User: The target is quinol monooxygenase YgiN: MSSPDTVHLGYLVRFEARPEHAEEFGRLLGGAALDLARAEEGTTVWFPLRLGPTTFGVFDAFPDEDARQAHLHGRIRDLLRAEGPRLLAAPVEVLPVDVLGAKLPTGESVTVL

The starting nanobody, numbered sequentially along its chain, is: DVQLVESGGGLVQAGGSLRLSCAASGFTFSDYNMYWGRQAPGKGREWVSFIDPEGQLIAYASSVKGRFTISRDNAKNTLYLQMNNLKPEDTALYYCAKGKGIFSLSKVDSWGQGTQVTVSS

Computed backbone of the complex, before any changes:
Amino acid sequence: MSSPDTVHLGYLVRFEARPEHAEEFGRLLGGAALDLARAEEGTTVWFPLRLGPTTFGVFDAFPDEDARQAHLHGRIRDLLRAEGPRLLAAPVEVLPVDVLGAKLPTGESVTVL
Amino acid sequence: DVQLVESGGGLVQAGGSLRLSCAASGFTFSDYNMYWGRQAPGKGREWVSFIDPEGQLIAYASSVKGRFTISRDNAKNTLYLQMNNLKPEDTALYYCAKGKGIFSLSKVDSWGQGTQVTVSS
Repeated sequence: MSSPDTVHLGYLVRFEARPEHAEEFGRLLGGAALDLARAEEGTTVWFPLRLGPTTFGVFDAFPDEDARQAHLHGRIRDLLRAEGPRLLAAPVEVLPVDVLGAKLPTGESVTVL
Repeated sequence: DVQLVESGGGLVQAGGSLRLSCAASGFTFSDYNMYWGRQAPGKGREWVSFIDPEGQLIAYASSVKGRFTISRDNAKNTLYLQMNNLKPEDTALYYCAKGKGIFSLSKVDSWGQGTQVTVSS
């Protein structure tokens, strides 16, 4: 039986935004992209991150490979293909990871800023 | 009709560099995700790196990140892997592959025959 606490497959994703577009890219990740992630049933963890003035990231995690593939072929990928050449200075880099564990608020959503 | 022909392997000392090439034919190269995989003696095939058709999405296995660089030249139908700071653990038969999946060897349509990389200590 899967549960909200059982995630096995994750990514650490790095984006390098063009300096003149960094604020717009941050708004994209925290706005439209996050809304799309919320609509994806199999994307159980999706944290957009700002790592520096022009450097952004996502930590996400999935219960299984099918959910990961659905995400990778989903609407967030389409959005990034459409906007990435204008907003990003470099290719998106992805590091697949095994999730070793998690601690989340019990029965609550975490809202950040 | 699909051919993927790897080259550039060889014997190299630890810390050295090699550049692998994969010449592709028999399909529309620019439509496909491309992969490098490797197989060490007595082990299963391991995913190494991935690049999408436009070079906008790139990924590496954690064991090679920072040392290996994947690239493609769609005008020449060629995939590349620059391997720097090689380690004995990198010794393997390296394969080029094509497919429509992302990071998934189970979604690979075709594999090359491989090129041997041997890293001596």

All structures and binding outcomes here are computed, and none has been measured.

I'm deciding whether to order the nanobody's Glu54 to Tyr mutant. Does it bind better or worse than the starting design?

Expert: Worse; predicted binding drops. Glu54, in CDR2, forms a salt bridge with the target's Arg81. The mutant cannot be placed reliably on the target, but losing the negative charge beside that arginine is a plausible cause. The starting design remains the incumbent, the best so far.

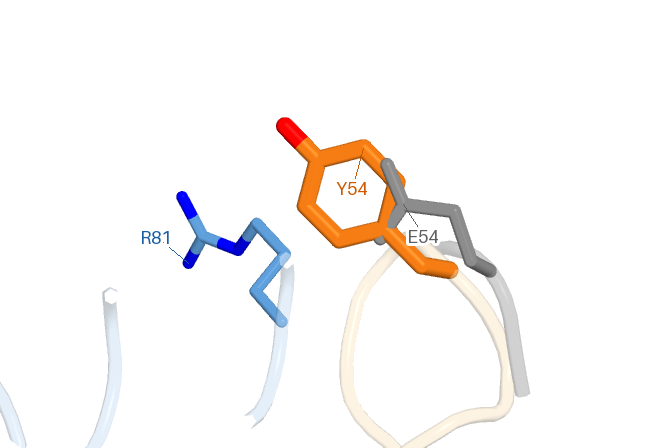
Glu54 to Tyr, with the old side chain gray, the new one orange and the target's Arg81 blue. Here and below, any dashes link polar atoms that lie close in one sampled model; the discussion ignores those that don't recur across predictions.

User: Will Gly55 to Tyr let the binder engage the target more strongly?

Expert: No, less strongly, according to the prediction. Gly55 in CDR2 only grazes the target's Pro91, and the mutant has no dependable bound structure. The loop may need glycine's flexibility or small size.

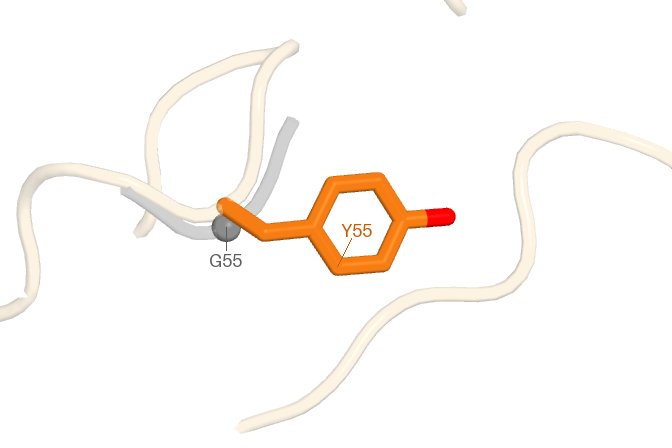
Gly55 to Tyr, with no target residue near enough to be drawn.

User: Is the interaction likely to be reinforced by Asp52 to Asn?

Expert: No, it is predicted to be undermined. Asp52 in CDR2 makes a salt bridge with the target's Arg77. Asparagine is similar in shape but neutral, which suggests that the charge matters, although the mutant's own contacts are uncertain.

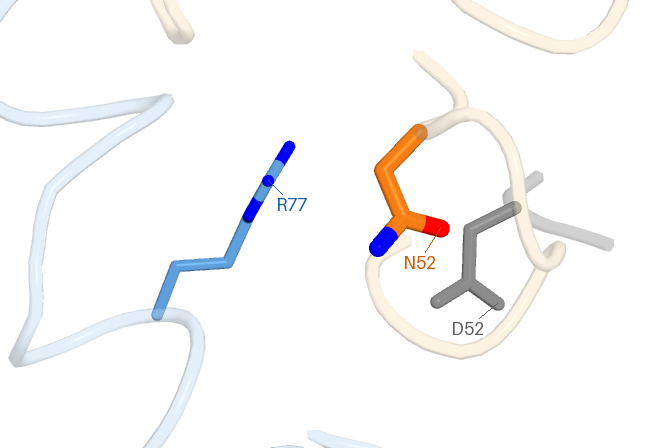
Asp52 to Asn, beside the target's Arg77.

User: Characterise the binding outcome of Phe103 to Tyr together with Ser104 to His.

Expert: Predicted binding is impaired. In CDR3, Phe103 rests against the target's Tyr11, Leu72, Val94 and Pro96, while Ser104 skims its Glu65 and Gln69. No convincing complex emerges for the mutant. A hydroxyl may suit that hydrophobic patch poorly, or histidine may crowd its edge, but the effects cannot be separated.

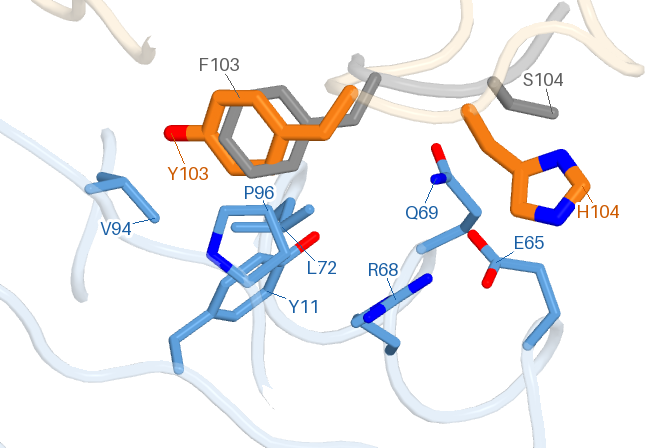
Phe103 to Tyr and Ser104 to His, with the target's Tyr11, Glu65, Gln69, Leu72, Val94 and Pro96.

User: What happens to binding in the Gln56 to Tyr mutant?

Expert: It is expected to go down. Gln56 in CDR2 lies against the target's Pro85 and shares a backbone hydrogen bond with its Val92. The tyrosine mutant's placement is too uncertain for contacts to explain the drop.

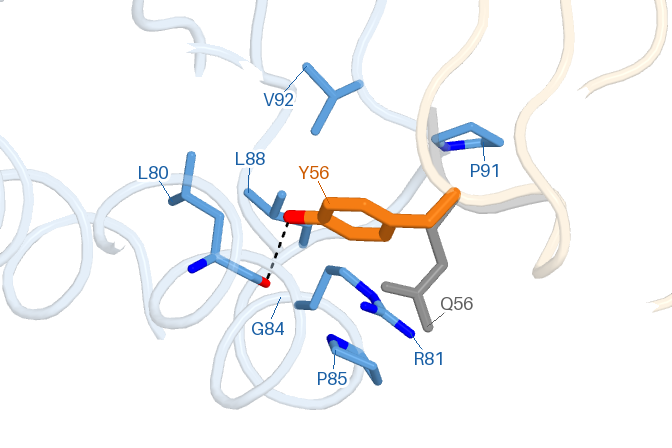
Gln56 to Tyr, among target residues including Leu80, Arg81, Pro85 and Val92.

User: Is Ile102 to Leu an upgrade over the incumbent?

Expert: No, it is a sideways move in predicted binding. Ile102 in CDR3 touches the target's Leu72 and His73, and its backbone hydrogen-bonds to Gln69. Leucine keeps only the Leu72 contact, while the binder's Ile58 gains one with the target's Glu93. The position seems to tolerate this reshaping, but the substitution is not kept.

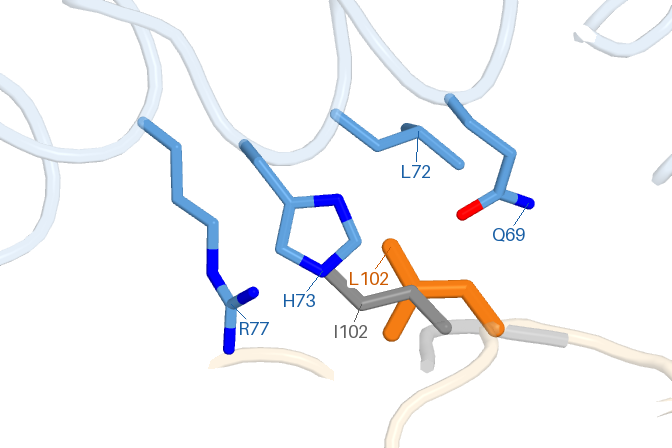
Ile102 to Leu, with the target's Gln69, Leu72, His73 and Arg77.

User: Would an Ala59 to Tyr mutant bind better or worse than the incumbent?

Expert: Worse; modelled binding drops. The methyl group of Ala59, in CDR2, sits against the target's Val94. The mutant finds no reliable binding position, perhaps because an aromatic ring cannot fit where the chains come so close.

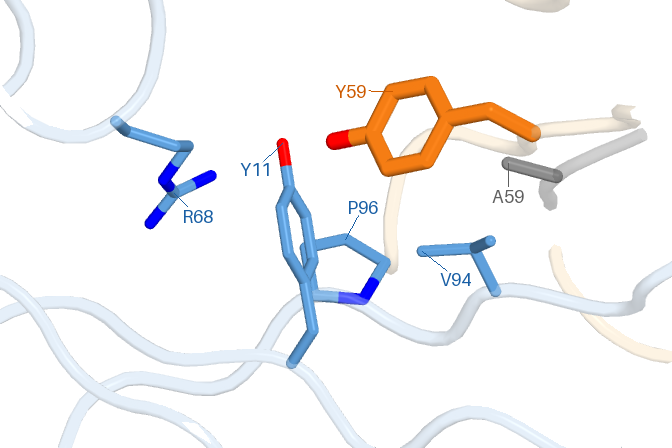
Ala59 to Tyr, with the target's Tyr11, Arg68, Val94 and Pro96.

User: Will Ala59 to Val let the binder engage more strongly?

Expert: No, it is predicted to engage less strongly. Alanine's contact with the target's Val94 again gives way to an uncertain complex. Valine adds only modest, branched bulk, so the space here appears tight.

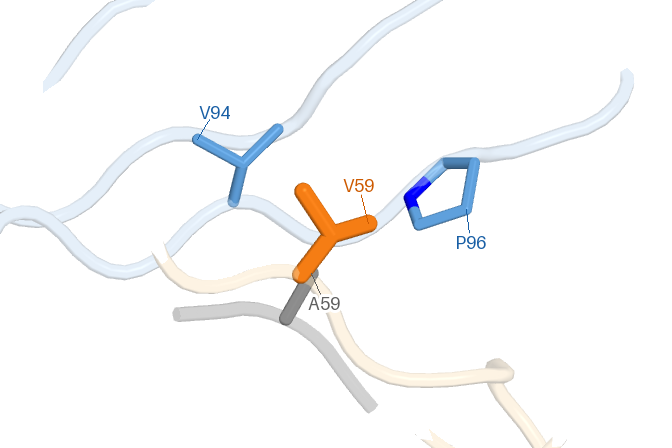
Ala59 to Val, beside the target's Val94 and Pro96.

User: Is Asp52 to Glu likely to reinforce the interaction?

Expert: No, the prediction has it undermined. Glutamate keeps the charge that pairs with the target's Arg77, yet the mutant has no trustworthy bound arrangement. Taken with the asparagine result, this suggests that the position needs both a negative charge and aspartate's short reach.

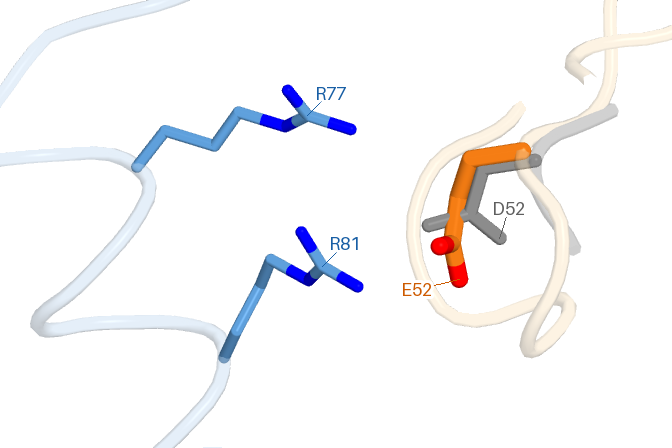
Asp52 to Glu, with the target's Arg77 and Arg81.

User: Characterise the outcome of Gln56 to Ile combined with Ile102 to Ala.

Expert: Computed binding is essentially unchanged. Ile56 keeps the backbone bond to the target's Val92 and leans on Arg81 instead of Pro85. Ala102 retains the bond to the target's Gln69 and the contact with Leu72, but loses His73. The preserved backbone bonds may explain the tolerance, though opposing effects could also cancel. The starting design stays the incumbent.

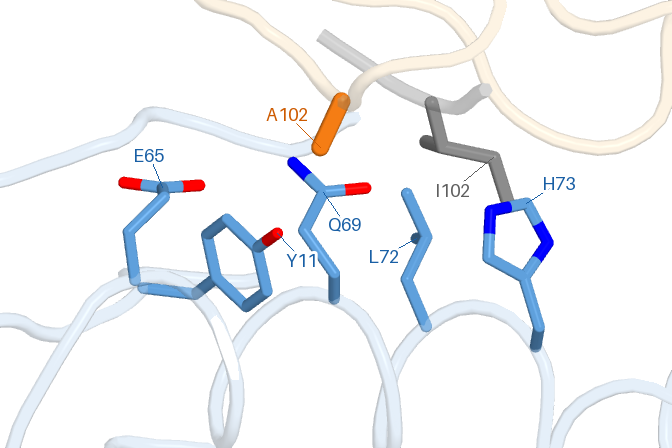
Ile102 to Ala, with the target's Tyr11, Glu65, Gln69, Leu72 and His73.

User: What happens to binding with Leu57 to Met plus Ser104 to Asp?

Expert: It is predicted to go up. In CDR2, Leu57 touches the target's Val92, whereas Met57 reaches Arg77 and Val94. Asp104 only brushes the target's Gln69, much as serine does. Elsewhere, the binder's Ile58 gains contact with the target's Glu93, and its Lys100 loses a backbone hydrogen bond to the target's His73.

Flexible methionine may fit the surface better, or the added negative charge may help, but neither substitution is tested alone. Both pass into the new incumbent.

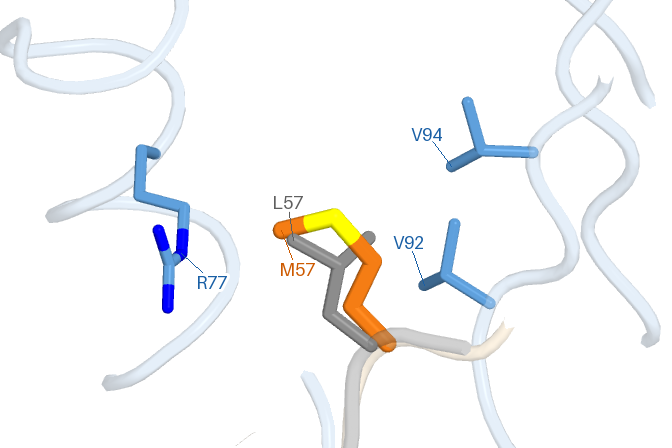
Leu57 to Met, with the target's Arg77, Val92 and Val94.

User: Is Phe103 to Leu an upgrade over that incumbent?

Expert: Yes, it is a predicted upgrade. Leucine meets the same target residues as the incumbent's phenylalanine, namely Tyr11, Val94 and Pro96, while the binder's Met57 loses touch with the target's Arg77. These contacts do not explain the gain, though a smaller hydrophobic side chain may settle more easily into the patch. Leu103 is carried forward.

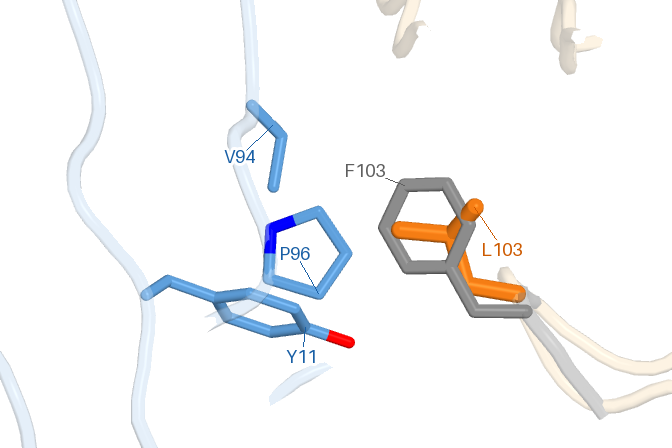
Phe103 to Leu, with the target's Tyr11, Val94 and Pro96.

User: I'm considering ordering Gln56 to Val. Does it bind better or worse than the incumbent?

Expert: Worse; computed binding falls. Valine preserves the backbone bond to the target's Val92 but gives up glutamine's contact with Pro85 and gains nothing in return. It may be too short to reach that target helix, and Gln56 stays.

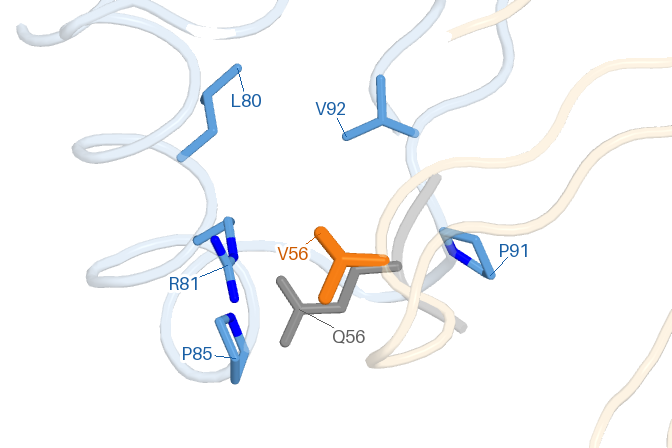
Gln56 to Val, with the target's Leu80, Arg81, Pro85, Pro91 and Val92.

User: Will Pro53 to Asp let the binder engage more strongly?

Expert: Yes, more strongly, as modelled. Pro53 in CDR2 hardly reaches the target's Arg77, whereas aspartate forms salt bridges with Arg77 and Arg81. Its binder neighbours also gain: Asp52 adds a salt bridge to Arg81, and Glu54 now nestles against that arginine. The acidic stretch appears to complement the positive face of the target helix. Asp53 joins the incumbent.

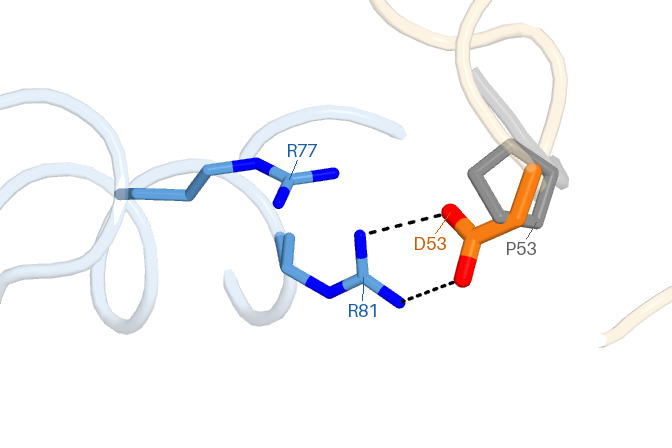
Pro53 to Asp, beside the target's Arg77 and Arg81.

User: Is the interaction likely to be reinforced by Gln56 to Phe?

Expert: No, it is predicted to stay about as it is. The ring trades the target's Pro85 for Leu80, Arg81 and Val92, and the backbone bond survives. However, the binder's Asp52 loses its salt bridge to the target's Arg77, which may offset the new packing. The incumbent keeps glutamine.

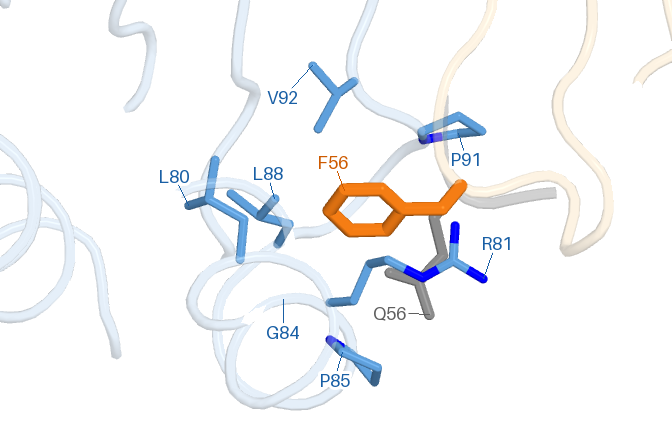
Gln56 to Phe, among target residues including Leu80, Arg81, Pro85 and Val92.

User: Characterise the binding outcome of Glu54 to Asp.

Expert: Predicted binding is about unchanged. The shorter side chain no longer lies along the target's Arg81 but still forms the salt bridge. Given the drop with tyrosine, charge seems to matter more here than length. Glu54 is retained.

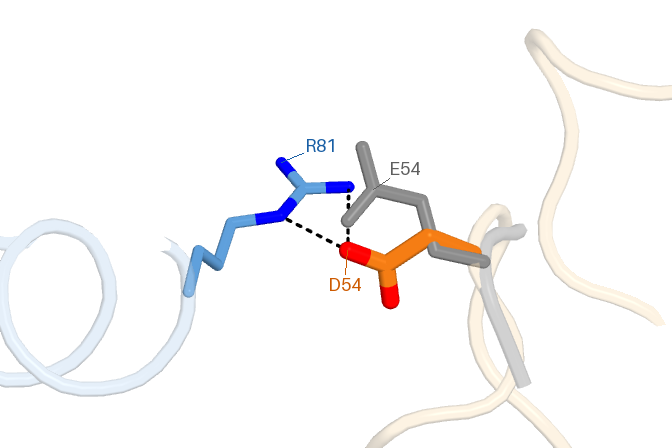
Glu54 to Asp, beside the target's Arg81.

User: What happens to binding in the Asp52 to Phe mutant?

Expert: It is predicted to go down sharply. Aspartate's salt bridges with the target's Arg77 and Arg81 give way to glancing contact. The binder's Asp53 and Ile102 also lose their hold on Arg77, although Met57 gains contact with the target's Val92. A bulky neutral ring probably disrupts the whole charged cluster, and the incumbent stands.

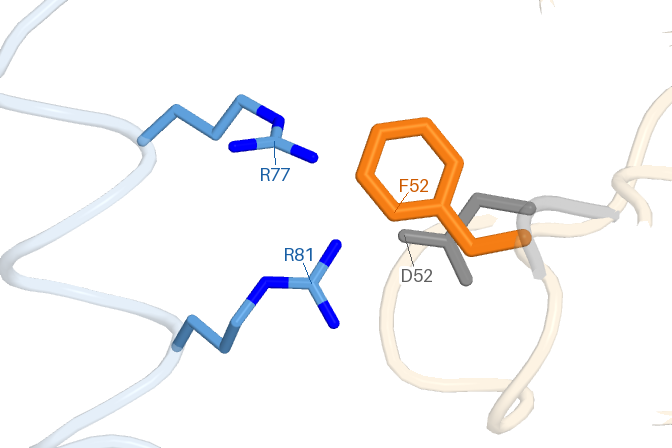
Asp52 to Phe, with the target's Arg77 and Arg81.

User: Is Ala59 to Leu an upgrade over the incumbent?

Expert: No, it is a large predicted downgrade. Leucine touches the target's Pro96 as well as Val94, but the binder's Ile58 and Leu103 lose contact with the target's Glu93 and Tyr11, respectively. Extra bulk may wedge the surfaces apart, which would also fit the tyrosine and valine results. Ala59 stays.

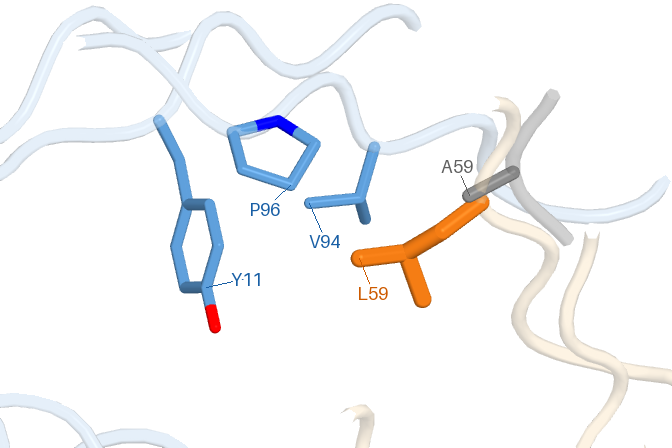
Ala59 to Leu, with the target's Tyr11, Val94 and Pro96.

User: Which design ranks highest overall, and what does this target want from a binder?

Expert: The best design carries Pro53 to Asp, Leu57 to Met, Phe103 to Leu and Ser104 to Asp. It ranks far above the start in predicted binding, and its interface is modelled with moderate confidence. Its sequence is: DVQLVESGGGLVQAGGSLRLSCAASGFTFSDYNMYWGRQAPGKGREWVSFIDDEGQMIAYASSVKGRFTISRDNAKNTLYLQMNNLKPEDTALYYCAKGKGILDLSKVDSWGQGTQVTVSS

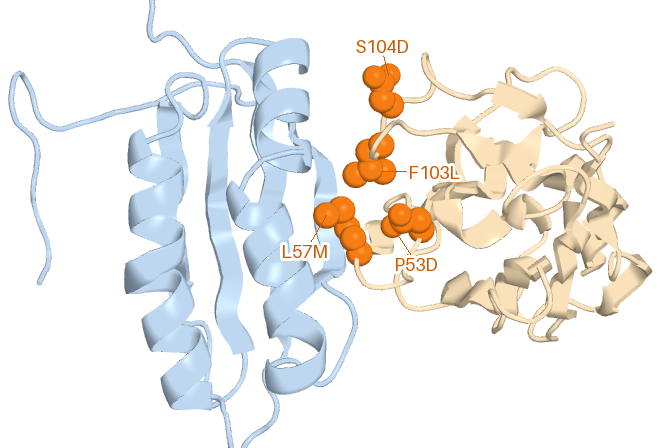
The whole final complex, with the target pale blue, the binder pale orange and the side chains that differ from the start as orange spheres.

The predictions favor an acidic CDR2 facing the target's Arg77 and Arg81, with aspartate at binder positions 52 and 53 and either glutamate or aspartate at 54. Further along, the backbones of the binder's Gln56 and Ile58 pair with the target strand bearing Val92 and Val94, and Met57 and a small Ala59 lie against Val94. Glutamine and phenylalanine fare similarly at 56. From the framework, Trp47 meets the target's Pro96, while Tyr60 and Lys65 engage its Glu93.

In CDR3, they favor leucine over phenylalanine at 103, against the target's Tyr11 and Val94, and accept different aliphatic side chains at 102, beside its Leu72. Met57 and Asp104 are supported only as a pair, and Asp104 ends up near the like charge of the target's Glu65, so its own value is uncertain.

The predictions argue against neutralising binder positions 52 or 54, lengthening 52, enlarging 59, or placing tyrosine at 55 and tyrosine or valine at 56.